Side-chain replacements in a nanobody against a MarR-type protein

The target is an HTH marR-type domain-containing protein: MVRPNFEPFIALADKAARALRDDMIASGHRAGFPELALSHSAVFSTLGPEGARAADMAARVGITRQSMGEVVRDLVRLGIVEMVEDPSDRRAKLVRYTGYGEKVAQAGFDHIIALEKELAAECGAADLETARKVLGRVREMLTPDPA

The starting nanobody, numbered sequentially along its chain, is: DVQLVESGGGLVQAGGSLRVSCAASGRTSFIQAMGWFRQAPGKEREFVAAIIFIGRSTYYADSVKGRFTISRDSAKNTVYLQMNSLKPEDTAVYYCAAIEGYVLLSDHLEYQVDYWGQGTQVTVSS

Backbone model:
Amino acid sequence: MVRPNFEPFIALADKAARALRDDMIASGHRAGFPELALSHSAVFSTLGPEGARAADMAARVGITRQSMGEVVRDLVRLGIVEMVEDPSDRRAKLVRYTGYGEKVAQAGFDHIIALEKELAAECGAADLETARKVLGRVREMLTPDPA
Amino acid sequence: DVQLVESGGGLVQAGGSLRVSCAASGRTSFIQAMGWFRQAPGKEREFVAAIIFIGRSTYYADSVKGRFTISRDSAKNTVYLQMNSLKPEDTAVYYCAAIEGYVLLSDHLEYQVDYWGQGTQVTVSS
Repeated sequence: MVRPNFEPFIALADKAARALRDDMIASGHRAGFPELALSHSAVFSTLGPEGARAADMAARVGITRQSMGEVVRDLVRLGIVEMVEDPSDRRAKLVRYTGYGEKVAQAGFDHIIALEKELAAECGAADLETARKVLGRVREMLTPDPA
Repeated sequence: DVQLVESGGGLVQAGGSLRVSCAASGRTSFIQAMGWFRQAPGKEREFVAAIIFIGRSTYYADSVKGRFTISRDSAKNTVYLQMNSLKPEDTAVYYCAAIEGYVLLSDHLEYQVDYWGQGTQVTVSS
């Protein structure tokens, strides 16, 4: 008896990542932030409380500076981030969370913690640990060392 | 690149207190959490404490809860671990860790660490 073909690992990883990102946005909506969209993850996944230049965030997530500029402008309009002078270079601007933006980001971190518990309960802690190790090894094998 | 430099380790009597610190320098804009691990001779490195920068949530290993406090000075880009009521079993090299991605505080935290410090020795004598 022939089993159905497996999806290649790359397809499984992509579909899982999309599901996780969609779940993050849905959780943000449930937490009282209905304005969140998937494109905003480019900032939430990179921006720390000290702020960052939009170009640096764009490079880190692998999108164009123009695309990151559009995301940042949208988040400024929503009151989630603001542009401030870079204290190390007055010609440059940093993107920084507002107080409201920090609440939005915090809701995301809280959800990650909650989801990990749900995944451990649903999948079993040992299986989840194995999956985490495999994904980590893939990243290590395929990501060049930073120079 | 991010560089992490620990300081403040040393020798202390059981029941005493010690504060270790970790200064981060370089490209620190993407750091989302910092924390401490420790490794005693002949044992595996274990999680001690972490602080998530957004919201300043803190997390501790059960073995140090109530005795250790992690805090952050964002102006100096430095995290501290205040260690009170020290026991001989707290003797270890204490490593600073920094994470640029999302943080899960669990036995798996070591897999999430992007940058490690060189470590600082803490020795608790009876």

All structures and effects here are computed predictions, with no experimental confirmation.

Glu100Gln/His108Lys is predicted to be unfavorable for binding. In the starting CDR3, Glu100 forms a salt bridge with target Arg60, and His108 rests against target Glu129 and Arg132. The mutant cannot be placed reliably, perhaps because neutral glutamine gives up the charge pairing.

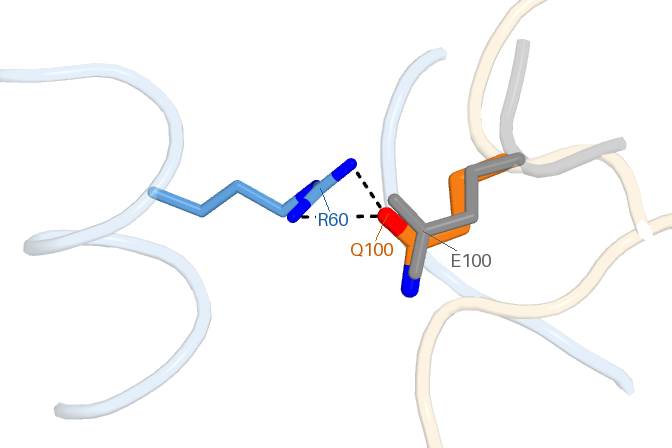
Glu100Gln beside target Arg60, with the old side chain gray, the new one orange and the target blue. Dashes in these pictures mark polar contacts in a single prediction; the text follows the consensus of the predictions, so the two can differ.

With Ser29Leu/Phe30Tyr, the binder's hold is expected to loosen greatly. In CDR1, Ser29 touches target Ala52, while Phe30 nestles among target Thr46, Ala52, Asp56, Met57 and Arg60. No dependable complex emerges, and either larger side chain may crowd this patch.

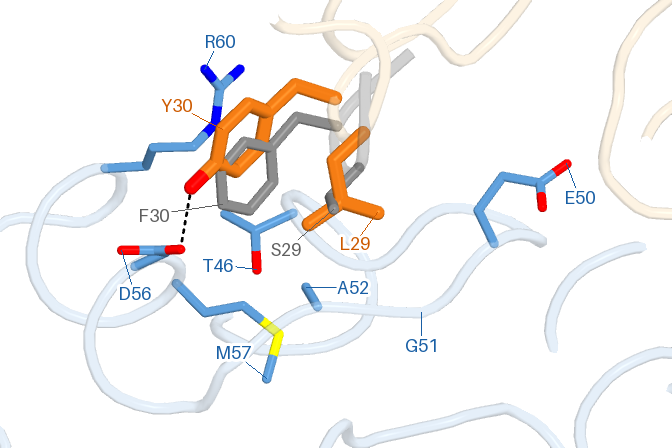
Ser29Leu/Phe30Tyr with target Thr46, Ala52, Asp56, Met57 and Arg60.

Predicted engagement of the target by the Tyr102Phe/Leu104Ser mutant intensifies. The ring at 102 keeps target Ser45 and Ile112 and trades Met24 for Phe44 and Phe109, nonpolar neighbors that plausibly suit the loss of its hydroxyl. Ser104 hydrogen-bonds to target Glu116, which leucine only leaned on. Binder Leu105 gains target Ile113, while binder Ser29 leaves target Ala52. Both replacements are carried forward.

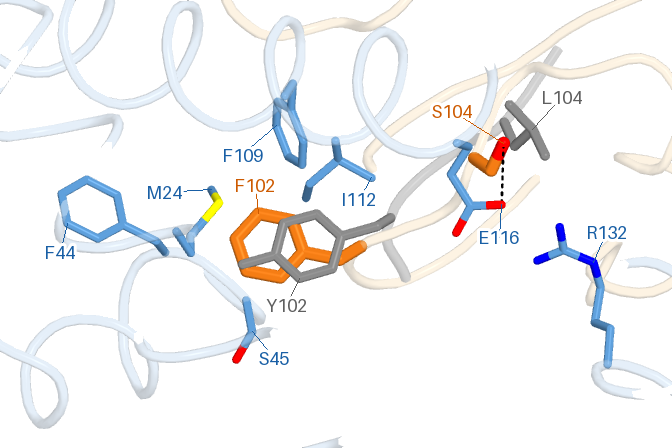
Tyr102Phe/Leu104Ser with target Phe44, Ser45, Phe109, Ile112 and Glu116.

Ile31Met/Leu105Tyr appears detrimental to predicted binding. Either residue at 31 only grazes target Gly48 and Pro49. Tyr105 loses most of leucine's contact with target Ile113, and binder Ser104 loses its hydrogen bond, which suggests that the cost lies in CDR3.

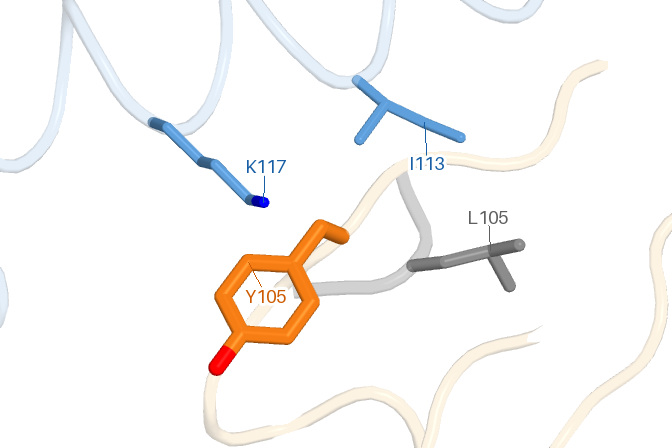
Leu105Tyr with target Ile113 and Lys117.

In modelled binding, Gly101Val/Ser104Leu is a large step backward from the best design so far. Gly101 skims target Ser45 and Ser104 bonds to target Glu116, but the mutant's placement is uncertain. Since the starting design accommodates Leu104, suspicion falls on valine, which may restrict a loop that needs glycine's flexibility.

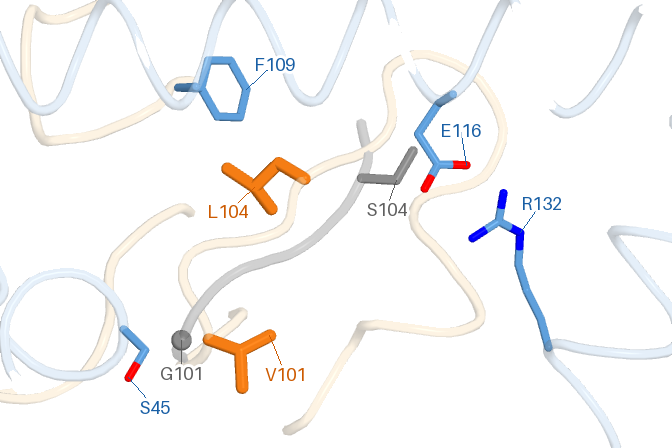
Gly101Val/Ser104Leu with target Ser45, Phe109, Glu116 and Arg132.

Tyr59Glu/Leu105Arg is computed to be unfavorable for binding. Both original residues lie against target Ile113; Arg105 stays there, but Glu59 disengages. Binder Ile54 also loses target Glu102 and Phe109, and binder Ser104 its hydrogen bond, despite some new contacts elsewhere. Charged groups may be poor partners for the nonpolar Ile113.

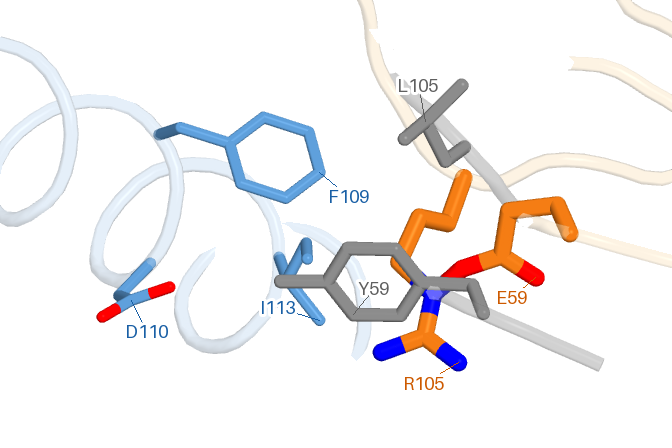
Tyr59Glu/Leu105Arg with target Phe109, Asp110 and Ile113.

When Thr28Ile/Gln32Tyr is present, the binder's hold is predicted to weaken sharply. Thr28 only brushes target Glu50, whereas Gln32 hydrogen-bonds to the target's Leu47 backbone and touches its Phe109. The mutant has no reliable placement, possibly because a rigid ring cannot reproduce glutamine's bond.

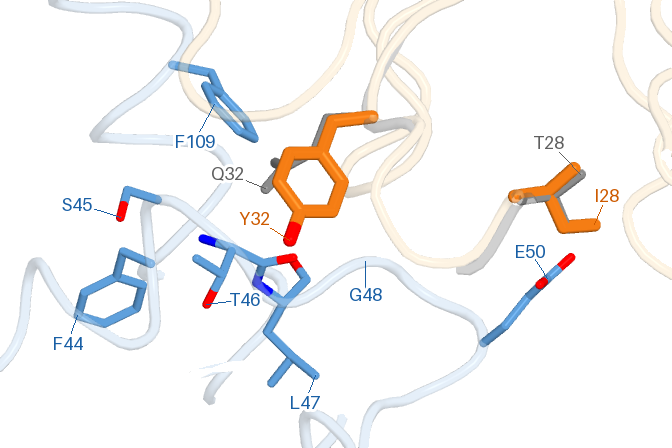
Thr28Ile/Gln32Tyr laid onto the earlier design's pose, with target Leu47, Glu50 and Phe109.

Modelled engagement by the His108Asp/Tyr111Gly mutant wanes. His108 and Tyr111 hydrogen-bond to target Glu129 and Lys133, respectively. Glycine gives up the lysine contact, and aspartate puts a negative charge beside Glu129, probably turning an attraction into a repulsion.

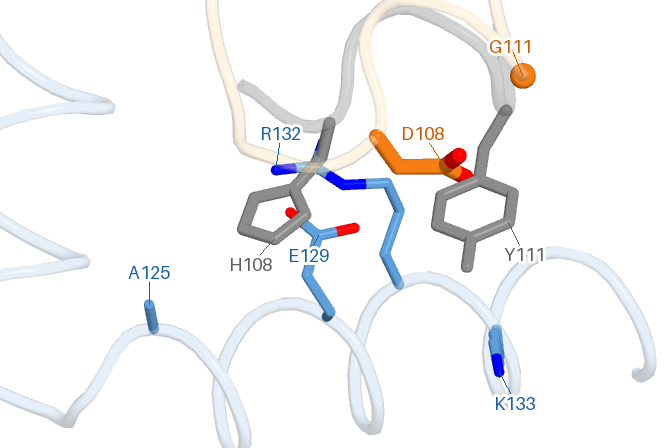
His108Asp/Tyr111Gly with target Glu129, Arg132 and Lys133.

His108Leu/Gln112Glu appears highly detrimental to computed binding. Leucine cannot supply histidine's hydrogen bond to target Glu129, while Gln112 has only a glancing contact with target Arg132 to lose. Without a trustworthy model of this complex, the cause stays open.

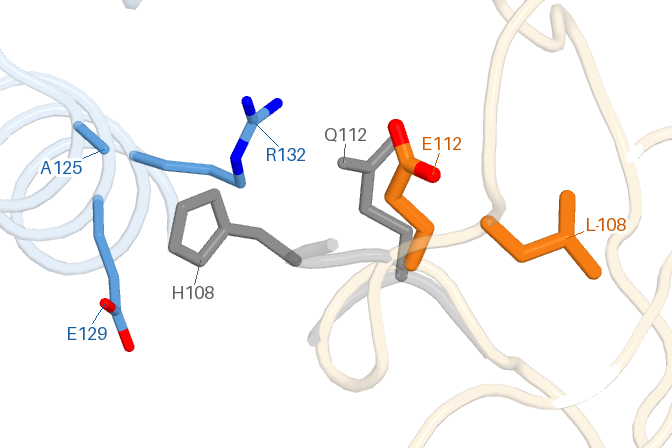
His108Leu/Gln112Glu laid onto the earlier design's pose, with target Ala125, Glu129 and Arg132.

In predicted binding, Ile52Tyr/Asp107Glu is a large improvement over the best design so far. In CDR2, Tyr52 keeps isoleucine's contact with target Phe109, reaches Gln106 and hydrogen-bonds to the Ala105 backbone. Binder Ser29 and Gln32 gain bonds to the target backbone at Gly48 and Phe44, although binder Ile54, Tyr59 and Ser104 give up some interactions. Neither residue at 107 makes lasting contact, so tyrosine is the likelier contributor, though it is not tested alone. Both replacements are kept.

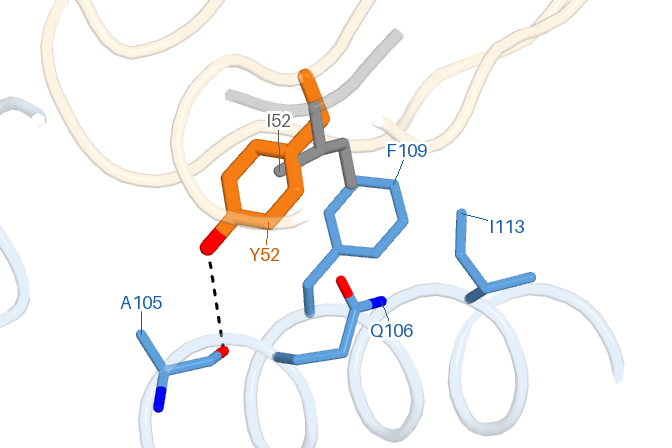
Ile52Tyr with target Ala105, Gln106, Phe109 and Ile113.

Ser29Asn/Phe30Met is predicted to be unfavorable for binding. Asn29 preserves the backbone bond to target Gly48 and adds contact with Gly51, while Met30 meets the same target residues as phenylalanine. The contacts do not explain the loss, though a flat ring may fill the site better than a flexible chain.

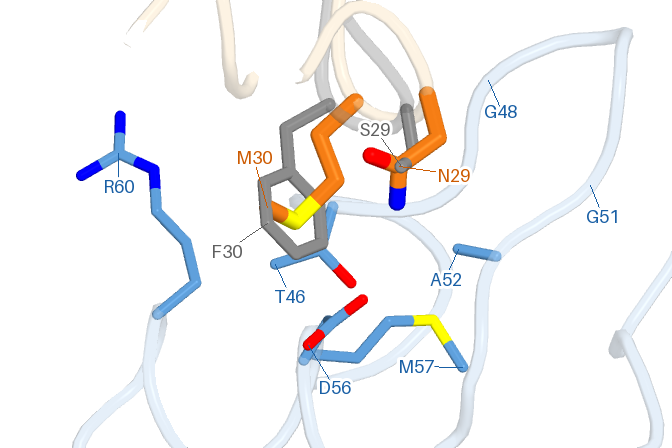
Ser29Asn/Phe30Met with target Thr46, Gly48, Gly51, Met57 and Arg60.

Given Tyr52Arg/Phe102Leu, the binder's hold is expected to loosen greatly. The mutant finds no convincing fit. It removes both the tyrosine bonded to target Ala105 and the ring lying against target Phe44, Ser45 and Ile112, so this pair alone cannot show which matters more.

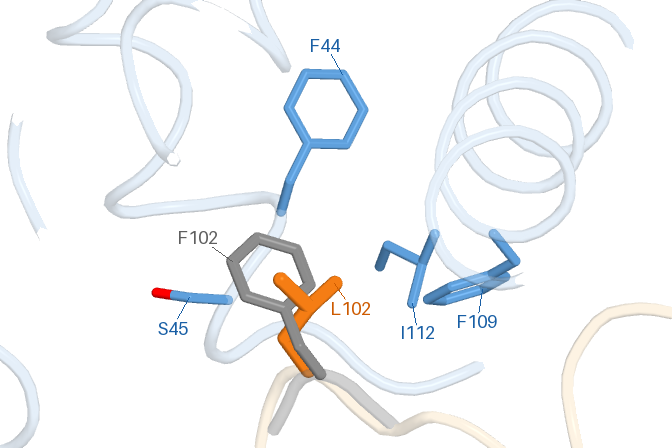
Phe102Leu with target Phe44, Ser45, Phe109 and Ile112.

Computed engagement by the Phe102Leu/Tyr111Gly mutant strengthens. Leu102 keeps target Ser45 and Ile112 but loses Phe44, Gly111 releases target Lys133, and the backbone of binder Arg56 gains a hydrogen bond to target Gln106. These contacts only partly explain the gain. Both replacements are carried forward, and their success here suggests that Tyr52Arg and His108Asp were the harmful partners in the earlier pairings.

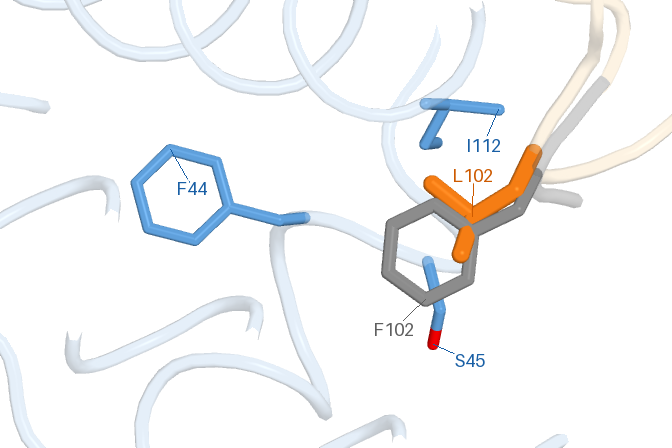
Phe102Leu with target Phe44, Ser45 and Ile112.

Gln32Tyr/Leu102Met appears strongly detrimental to modelled binding. Gln32 bonds to the target backbone at Phe44 and Leu47, and Leu102 sits against target Ser45 and Ile112. As with the earlier Tyr32 mutant, no reliable complex results, which implicates the loss of glutamine without clearing methionine.

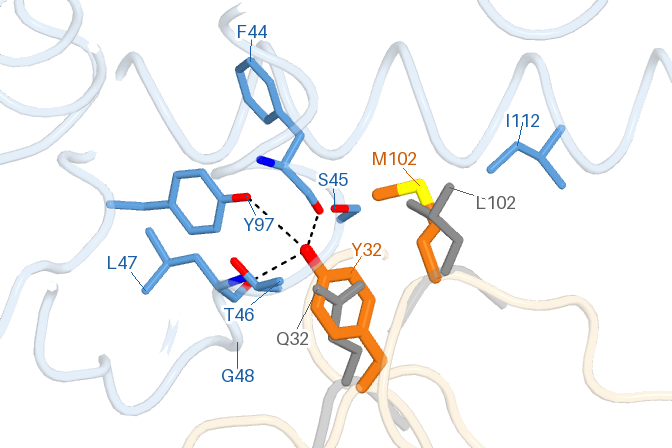
Gln32Tyr/Leu102Met with target Phe44, Ser45, Leu47 and Ile112.

For predicted binding, Ser29Asp/Val103Ile is a large step back from the best design so far. Ile103 touches target Phe109 as valine does. Asp29 keeps its backbone bond but sits near target Asp56, where repulsion is likely. Binder Arg27 and Arg72 gain salt bridges to target Asp56 and Glu50, yet hydrogen bonds to target Glu50 and Gln106 disappear.

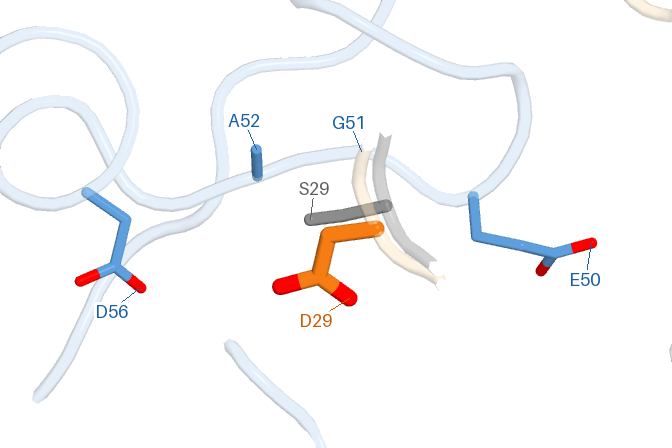
Ser29Asp with target Glu50, Gly51, Ala52 and Asp56.

Ser57Tyr/Ser104Gly is computed to be very unfavorable for binding. Tyr57 retains serine's contacts with target Gln106 and Phe109 and adds a hydrogen bond to Asp110, while Gly104 loses only faint contacts. However, binder Ser29, Gln32 and Tyr52 lose their bonds to the target backbone at Gly48, Phe44 and Ala105. The larger ring or the looser loop may shift the binder, at a cost that new contacts do not repay.

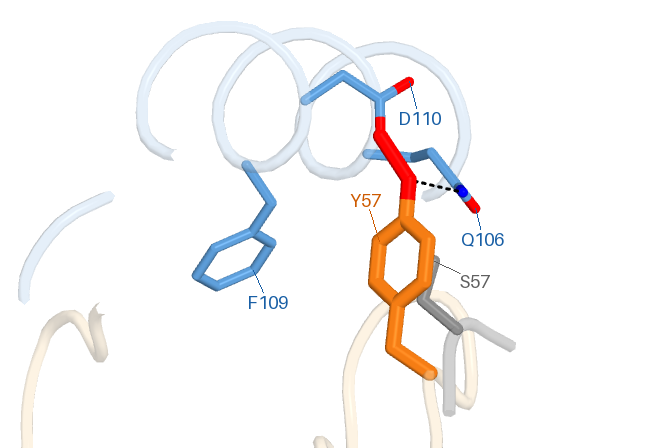
Ser57Tyr with target Gln106, Phe109 and Asp110.

The best design overall carries Ile52Tyr/Tyr102Leu/Leu104Ser/Asp107Glu/Tyr111Gly. Its interface is modelled with confidence, and it is predicted to bind far better than the start: DVQLVESGGGLVQAGGSLRVSCAASGRTSFIQAMGWFRQAPGKEREFVAAIYFIGRSTYYADSVKGRFTISRDSAKNTVYLQMNSLKPEDTAVYYCAAIEGLVSLSEHLEGQVDYWGQGTQVTVSS

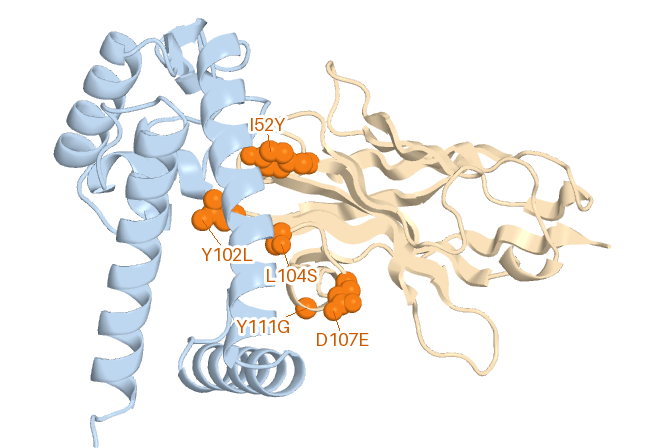
The final complex, with the target pale blue, the binder pale orange and the side chains that differ from the start as orange spheres.

The predictions favor a binder that hydrogen-bonds to this target's backbone, through a small, uncharged Ser29, the amide of Gln32 and a tyrosine at 52. Around these, they favor aromatic Phe30 against target Thr46 and Met57, acidic Glu100 opposite target Arg60, and a nonpolar residue at 102, such as leucine, against target Ile112. Binder Phe53 and Ile54 cover target Pro49, while binder Tyr52, Ser57, Val103 and Leu105 gather around target Phe109. The binder's ring at 111 seems dispensable.

Because replacements come in pairs, the warnings are inferences. The predictions disfavor acids at binder positions 29 and 108, which face target acids, as well as tyrosine at 32 or 57, arginine at 52 and charges beside target Ile113. Extra contacts appear to be a poor trade when they cost the bonds to the target's backbone.